Q: The target is the ATP synthase F1 complex delta/epsilon subunit N-terminal domain-containing protein from Candidatus Saccharibacteria bacterium.

Target sequence: MASRQDASTGEIVADKEEKTIPEGLIFCKVYSPYKTYFEGNVKSISAENDTGVFDILAKHHNFLTLLIPCQLVIRGIENAPEDREEVIKISRAIMQVRPNDVYVFLDI

Starting nanobody, the first incumbent: QVQLQESGGGLVQPGGSLRLSCAASGSISSFLFMGWYRQPPGKQREWVATILNTGETFYADSVKGRFAISRDNAKNTVYLQMNDLKPEDTAVYYCNAFKDDKKSWGQGTQVTVSS

The predicted pose of the binder on its target:
């Protein structure tokens, strides 16, 4: 289901459409110009900036920050076991948070 | 397409000051962030400073307290004020900007700190 859709088949081309986000989840994308490291709906993302470690969940206020080298920890991944975590070691990055999505751009 | 042009580089004595400018072809109020990098002779390009569209600023440890990034939206320009310059600040300084999921780079301006 994840990637591809047109009207004649009922499938969704997910990379070009606004996604409906399930209640309690937030859309998360971690990427560089060369690669997407993670993309999907999740319950939370933990990260670190120069003030400390913090968590992002659904319905977070708009927020933009520079991340310092840290491990991004992604939890509650949609359609995965409850205890599955995705851990991405990052260097400097920009994180943009909106109520229903978070984007982390790694090439900074 | 965003075009960036740096200016203000030159030769300066240790302890001196310079202000670099980066003029953009478009409105910088729409950019998510802008920043400065530098490439010292024979070394890799390294991050110097970033300013977010919120106005929040960030600096590399090597320049904290000496350099200040700022912007003037009316002039579509980002500045780097460099004070207490040291020989290790010698580099080509590059401006960048992020808009529409794309980073753009300027051509660079040379800063040389030498007695």
């Amino acid at each position: 289901m994840a990637s591809r859709q047109d009207a004649s088949t009922g499938e969704i081309v997910a990379d070009k459409e606004e996604k409906t986000i399930p209640e309690g989840l937030i859309f998360c994308k971690v990427y560089s110009p060369y690669k997407t490291y993670f993309e999907g709906n999740v319950k939370s993302i933990s990260a670190e900036n120069d003030t400390g470690v913090f968590d992002i969940l659904a319905k977070h206020h708009n927020f933009l920050t520079l991340l310092i080298p840290c491990q991004l920890v992604i939890r509650g991944i949609e359609n995965a076991p409850e205890d599955r975590e995705e851990v991405i070691k990052i260097s400097r990055a920009i994180m943009q948070v909106r109520p229903n999505d978070v984007y982390v751009f790694l090439d900074i | 397409q965003v075009q960036l042009q740096e200016s203000g580089g030159g030769l300066v004595q240790p302890g001196g000051s310079l202000r670099l400018s980066c003029a953009a072809s478009g409105s910088i109020s729409s950019f998510l962030f802008m920043g400065w990098y530098r490439q010292p002779p024979g070394k890799q390009r390294e991050w110097v400073a970033t300013i977010l569209n919120t106005g929040e600023t960030f600096y590399a440890d090597s320049v904290k307290g000496r350099f200040a990034i700022s912007r003037d939206n009316a002039k579509n320009t980002v500045y780097l004020q460099m004070n207490d310059l040291k020989p290790e600040d010698t580099a080509v300084y590059y401006c960048n900007a992020f808009k529409d999921d794309k980073k753009s780079w300027g051509q660079g301006t040379q800063v040389t700190v030498s007695s």

A: Every structure here is modelled, and every effect on binding is read from a structure prediction model's score for the interface; nothing is measured.

Q: What verdict would you give Asn53→Gly + Phe98→Tyr for binding the target?

A: Unfavourable; predicted binding goes down. Counting residues sequentially along the nanobody, Asn53 is in CDR2 and only grazes the target's Leu64, while Phe98 in CDR3 lies against the target's Phe105. The variant has no reliably modelled placement, so its new contacts can't be read. Tyrosine's added polar hydroxyl may suit that greasy contact poorly, but the two mutations came together and the blame can't be divided. The incumbent stays.

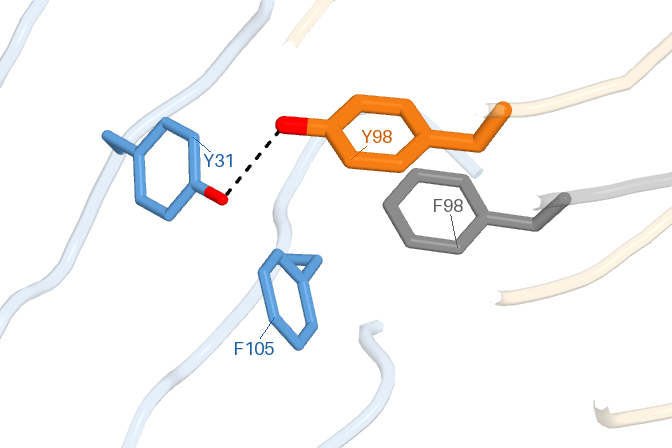
Close-up of Phe98→Tyr near target residues Tyr31 and Phe105, with the old side chain in gray, the new one in orange and the target in blue. Each close-up shows one of several predicted models, with close polar atoms joined by dashes; the text follows the consensus of the predictions, so the two can differ.

Q: Is Leu32→Ile + Asn53→Tyr an upgrade over the incumbent for binding?

A: No, it's predicted to be a large downgrade. Leu32, in CDR1, rests on the target's Leu64 and Gln96 in the incumbent; Asn53 has only its slight touch on Leu64. With both changed, the model is unsure how the nanobody sits. Isoleucine is as greasy as leucine but branched differently, so shape could matter at 32, and a bulky tyrosine at 53 could equally be the problem. The pair doesn't say which. The incumbent is unchanged.

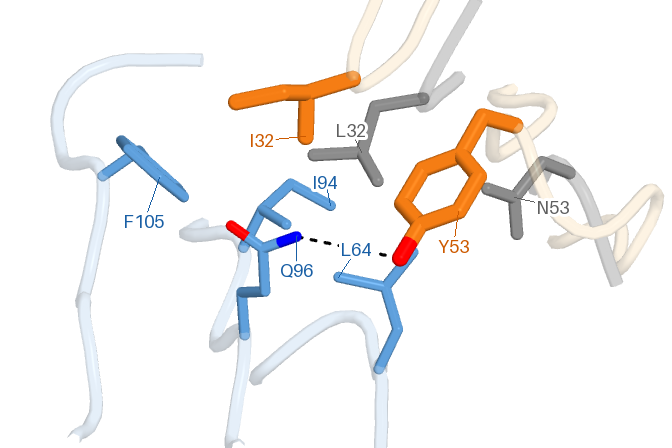
Close-up of Leu32→Ile and Asn53→Tyr, with target residues Leu64, Ile94, Gln96 and Phe105.

Q: With respect to the target, is the Leu32→Ser + Leu52→Tyr variant predicted to be an improvement on the incumbent?

A: No, a big step backward. Both leucines touch the target's Leu64; Leu32 also reaches Gln96, and Leu52, in CDR2, also covers Thr65. The variant's own binding mode is too uncertain to interpret. Serine is small and polar, so it probably gives up greasy contact at 32, while tyrosine is larger and more polar than the leucine it replaces at 52. Their shares of the loss can't be separated, and the incumbent remains.

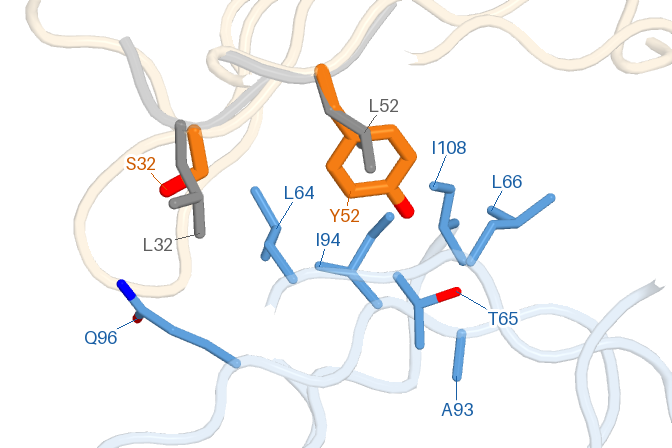
Close-up of Leu32→Ser and Leu52→Tyr, the variant laid onto the earlier design's pose, near target residues Leu64, Thr65, Leu66 and Gln96.

Q: My supervisor wants this checked: is the Phe98→Val version of the nanobody a better binder than the incumbent?

A: No, it's predicted to be a much poorer binder. This mutation stands alone, so the loss belongs to position 98. Phenylalanine there meets the target's Phe105, ring against a greasy aromatic residue. Valine is still greasy but much smaller and has no ring, so it likely fills less of the space. The model no longer gives a dependable pose, and the incumbent keeps its Phe98.

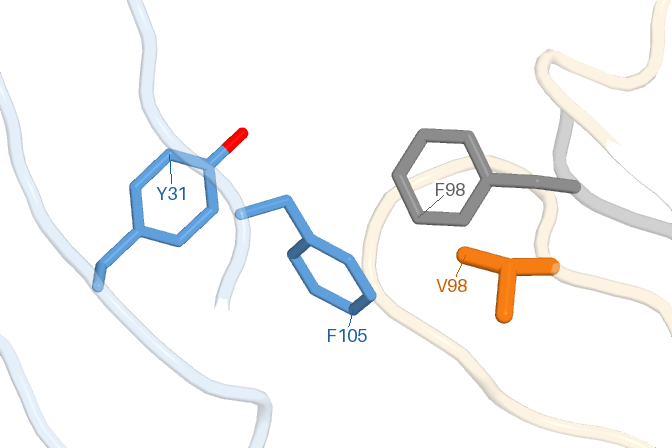
Close-up of Phe98→Val, with target residues Tyr31 and Phe105.

Q: How would Leu52→Glu + Glu56→Asp change the interaction with the target?

A: It would weaken it greatly, by prediction. Leu52 covers Leu64 and Thr65 on the target, whereas Glu56, also in CDR2, makes only marginal contact with Leu64. Putting a negative charge at 52, against a greasy leucine, is the likelier source of trouble, since Glu56→Asp keeps the charge and merely shortens the side chain. That remains an inference: the mutations were not separated, and the variant has no trustworthy pose. The incumbent stands.

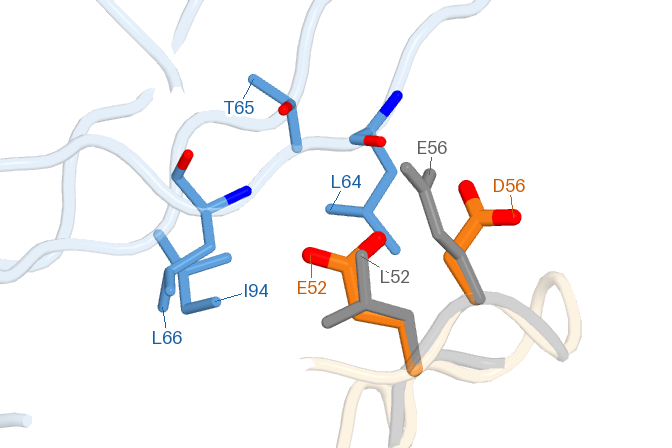
Close-up of Leu52→Glu and Glu56→Asp, the variant laid onto the earlier design's pose, near target residues Leu64, Thr65, Leu66 and Ile94.

Q: What verdict would you give Leu32→Glu?

A: Strongly unfavourable; predicted binding drops a long way. Here position 32 changes alone. The incumbent's leucine sits on Leu64 and Gln96, and glutamate would bring a charge to a spot that is partly greasy, which probably costs more than any polar contact could return. The model can't place this variant with confidence, so no replacement contact can be named. Leu32 is retained.

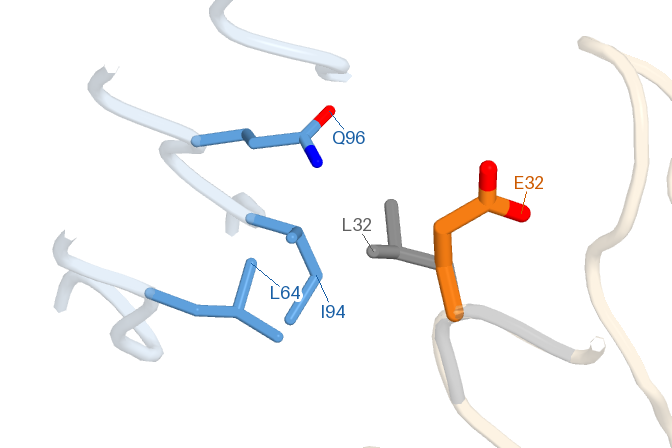
Close-up of Leu32→Glu, the variant laid onto the earlier design's pose, with target residues Leu64, Ile94 and Gln96.

Q: Is Asn53→Ser + Glu56→Lys an upgrade over the incumbent?

A: Yes, it's a predicted upgrade, and both mutations carry forward. Ser53 touches Leu64 as lightly as Asn53 did. At 56 the change is clearer: glutamate had only a glancing contact with Leu64, while lysine forms a salt bridge with the target's Asp50, positive against negative. The nanobody's unchanged Thr50 also comes to rest on Leu66. The new charge pairing is a plausible reason for the gain, though the pair was not split.

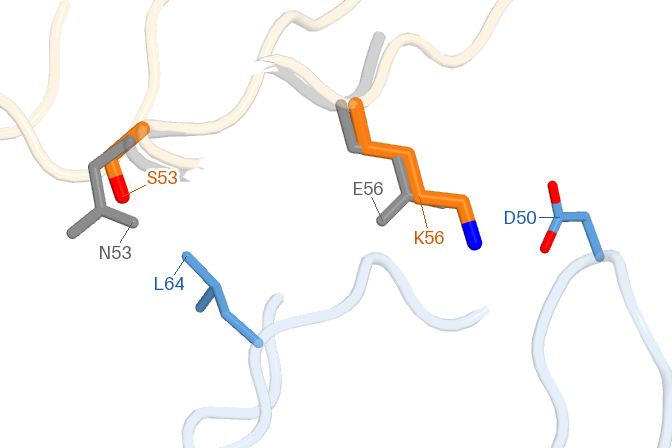
Close-up of Asn53→Ser and Glu56→Lys, with target residues Asp50 and Leu64.

Q: With respect to the target, is the Phe58→Leu variant predicted to improve on this new incumbent?

A: No, a step backward. Position 58, in CDR2, touches the target's Asp50 and Leu66 with either side chain. Around it, though, Thr50 loses Leu66 and Thr54 loses Leu64, while the framework residue Tyr37 picks up Ile108. Leucine is greasy but lacks phenylalanine's flat ring, so it may support this patch less well. Phe58 stays in the incumbent.

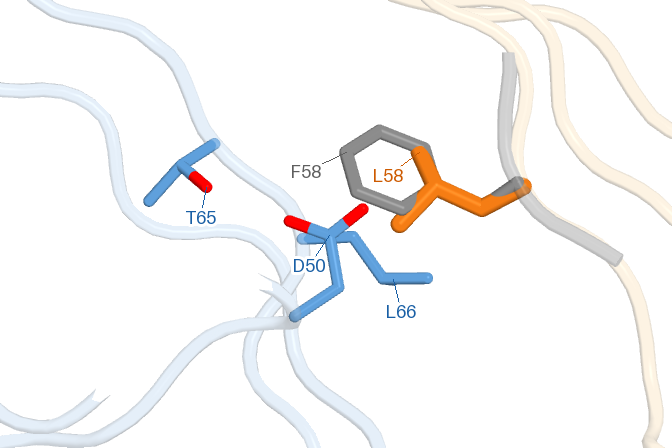
Close-up of Phe58→Leu, with target residues Asp50, Thr65 and Leu66.

Q: My supervisor asks about CDR3: is the Asp101→Glu + Lys103→Leu version a better binder than the incumbent?

A: Yes, it's predicted to be the better binder, and it becomes the new incumbent. The contacts alone would not suggest so. Asp101 had a hydrogen bond to the target's Tyr31, and Glu101 just brushes it. Lys103 lay against Asp107 and hydrogen-bonded to its backbone; Leu103 has no lasting contact. Tyr37 does gain Ile108, but it did so in the losing Phe58→Leu variant too, so that is not a sufficient explanation. The reason stays open, as does each mutation's share.

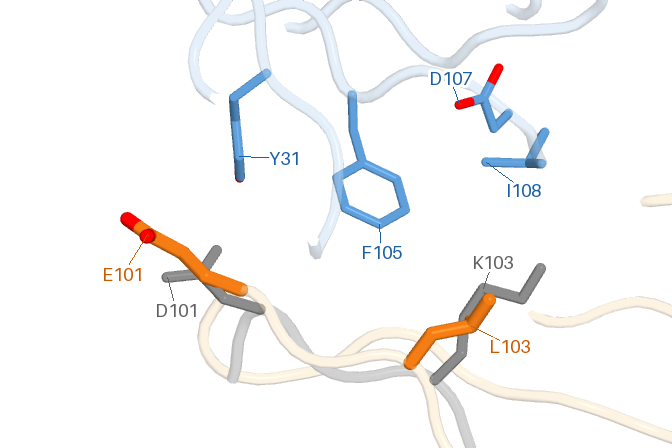
Close-up of Asp101→Glu and Lys103→Leu, with target residues Tyr31, Phe105, Asp107 and Ile108.

Q: How would Phe98→Met change the interaction with the target?

A: It would weaken it, according to the model. Methionine still lies on Phe105, just as phenylalanine does, so the listed contact survives while the score falls. Methionine is greasy and fairly large but not aromatic, which suggests that the ring itself contributes something against Phe105. The incumbent keeps Phe98.

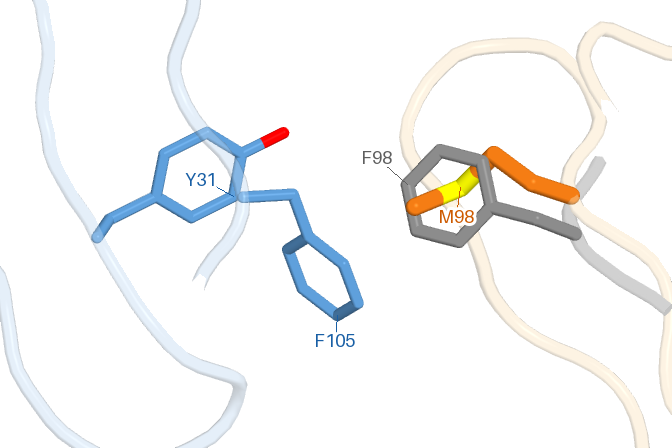
Close-up of Phe98→Met, with target residues Tyr31 and Phe105.

Q: What verdict would you give Leu32→His + Phe98→Leu?

A: Very unfavourable; predicted binding falls sharply. His32 gains a hydrogen bond to Gln96 and stays against it, but loses Leu64. Leu98 keeps its contact with Phe105. A polar histidine probably cannot replace leucine's greasy contact with Leu64, and leucine at 98 gives up the aromatic ring. Either could contribute, and the variant doesn't apportion the loss. The incumbent is untouched.

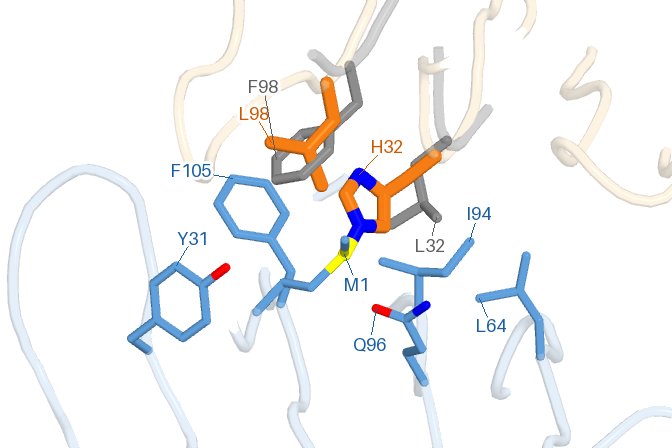
Close-up of Leu32→His and Phe98→Leu, with target residues Tyr31, Leu64, Gln96 and Phe105.

Q: Is Leu32→Met + Glu101→Leu an upgrade over the incumbent?

A: No, it's a severe downgrade by prediction. Met32 holds Leu64 and swaps Gln96 for Ile94, while Leu101 grazes Tyr31 much as Glu101 did. Tyr37 also lets go of Ile108. Those shifts look modest beside the size of the drop, so the contacts don't fully account for it. Methionine is greasy like leucine but longer and more flexible, which may fit less well; the change at 101 could matter too. Neither mutation is kept.

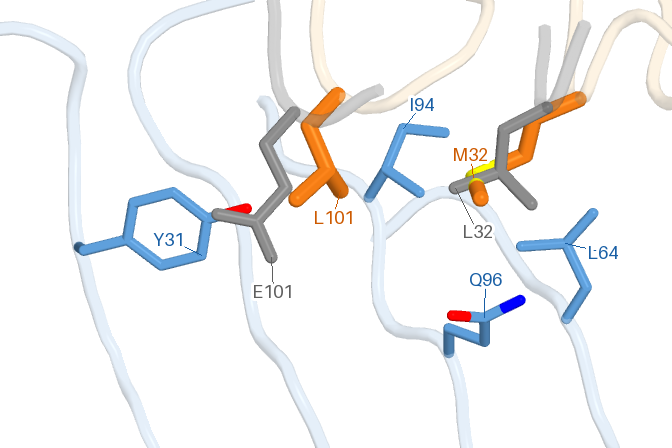
Close-up of Leu32→Met and Glu101→Leu, with target residues Tyr31, Leu64, Ile94 and Gln96.

Q: With respect to the target, is the Lys56→Thr variant predicted to be an improvement on the incumbent?

A: No, roughly equal. Lys56 has its salt bridge with Asp50, and Thr56, uncharged and shorter, has no stable contact with the target at all. Losing the bridge costs next to nothing in the prediction, perhaps because a charge pair exposed to water adds little. That also weakens the case for crediting the salt bridge with the earlier gain. The incumbent keeps Lys56.

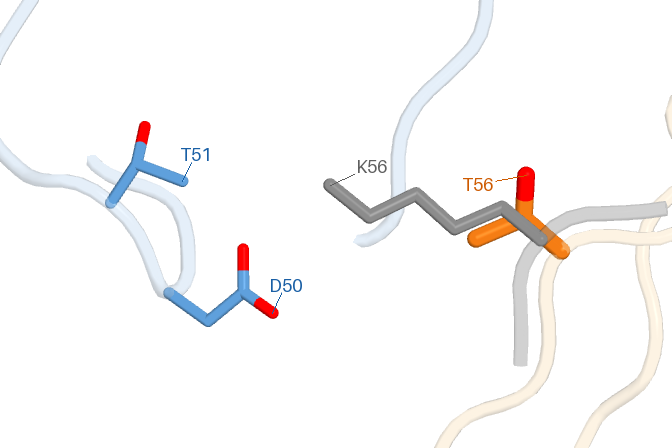
Close-up of Lys56→Thr, with target residues Asp50 and Thr51.

Q: My supervisor wants position 52 looked at alone: is the Leu52→Ile version a better binder than the incumbent?

A: No, it's predicted to be a poorer binder. Isoleucine stays on Leu64 but loses Thr65, which leucine also covers. The two side chains are equally greasy and the same size, so the difference is probably one of shape. Leu52 remains in the incumbent.

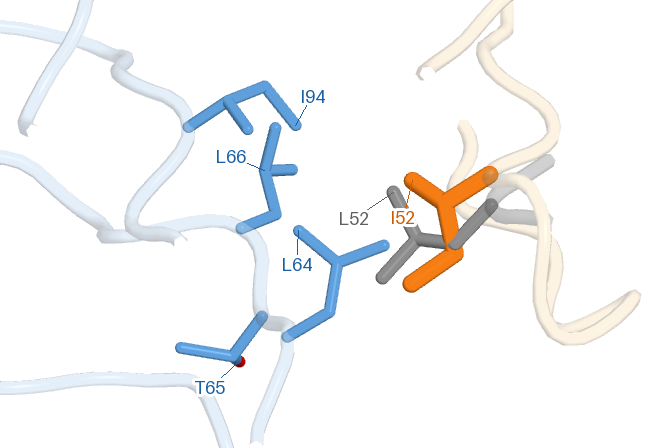
Close-up of Leu52→Ile, with target residues Leu64, Thr65, Leu66 and Ile94.

Q: How would Phe58→Tyr change the interaction with the target?

A: It would strengthen it, by prediction, and Tyr58 joins the incumbent. The ring still rests on Leu66, though the contact with Asp50 goes. No new contact explains the gain. One inference is that tyrosine keeps the aromatic ring while its hydroxyl suits a partly polar setting near Asp50 better than an all-greasy side chain would.

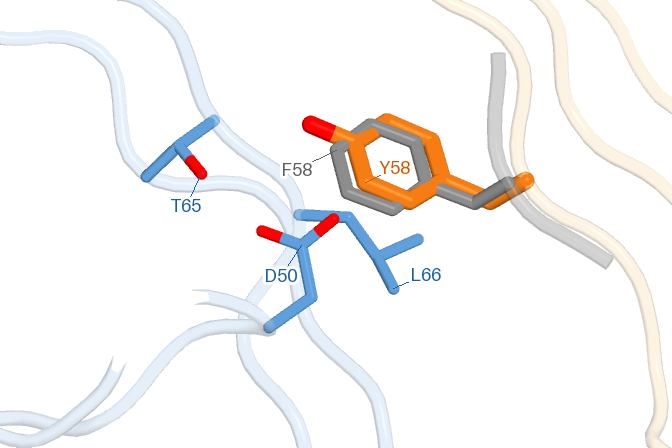
Close-up of Phe58→Tyr, with target residues Asp50, Thr65 and Leu66.

Q: What verdict would you give Leu32→Arg + Thr50→Ile?

A: Heavily unfavourable; predicted binding goes far down. On paper there are gains: Arg32 stays on Leu64 and Gln96 and adds a hydrogen bond to Gln96, Ile50 settles on Ile108, and Glu101 hydrogen-bonds to Tyr31. Against that, Phe33 loses Phe105, and Arg32 sits close to the target's Arg98. Two positive charges side by side are a likely penalty, though Thr50→Ile could share the blame. The incumbent is unchanged.

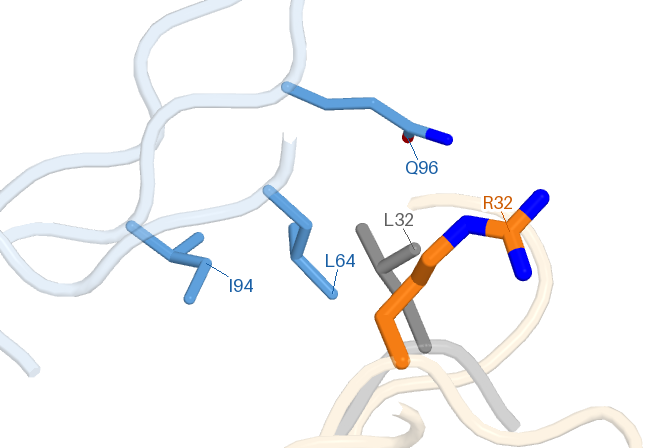
Close-up of Leu32→Arg, with target residues Leu64, Ile94 and Gln96.

Q: Which design is the overall best, then?

A: The incumbent that took on Phe58→Tyr. It differs from the start by Asn53→Ser, Glu56→Lys, Phe58→Tyr, Asp101→Glu and Lys103→Leu, and is predicted to bind far better than the start. In its confident modelled pose, Leu103 now lies on the target's Phe105, and Tyr37 rests on Ile108 and hydrogen-bonds to its backbone.

Final sequence: QVQLQESGGGLVQPGGSLRLSCAASGSISSFLFMGWYRQPPGKQREWVATILSTGKTYYADSVKGRFAISRDNAKNTVYLQMNDLKPEDTAVYYCNAFKDEKLSWGQGTQVTVSS

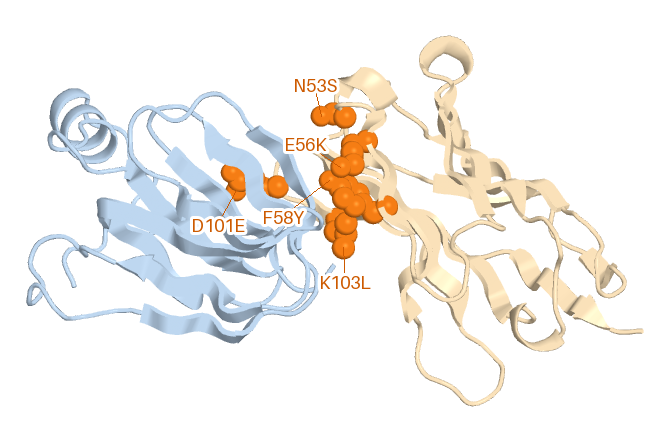
The whole final complex, with the target in pale blue, the nanobody in pale orange and the side chains that differ from the start as orange spheres.

Q: What does this target want from a binder?

A: The predictions favor a greasy, well-shaped surface against the target's Leu64, Leu66, Ile94, Phe105 and Ile108.

Position 32 favors leucine, on Leu64 and Gln96. Every variant that changes it falls far, whether the newcomer is greasy, polar or charged, although only glutamate was tried alone. An extra hydrogen bond to Gln96 rescued neither histidine nor arginine.

Position 52 also favors leucine, over Leu64 and Thr65. Isoleucine alone is worse; tyrosine and glutamate appear only in variants that do much worse, each with a second mutation.

Position 98 favors phenylalanine against Phe105. Valine and methionine lose on their own, while tyrosine and leucine lose in company, so a greasy aromatic ring is the best reading.

Position 58 favors an aromatic ring on Leu66, with tyrosine ahead of phenylalanine and leucine behind.

Elsewhere there is more freedom or more doubt. Lysine at 56 can pair with Asp50, yet threonine does about as well. Serine at 53 has support only alongside that lysine, and Glu101 and Leu103 only as a pair. Phe33, Trp47 and Thr54 touch the target but were never varied, so their importance is untested.

What to avoid, on these predictions, is charge at 32, probably charge at 52, and trading away the ring at 98 or 58. Counting contacts is also a poor guide: some variants gain hydrogen bonds and fall, while others lose them and rise.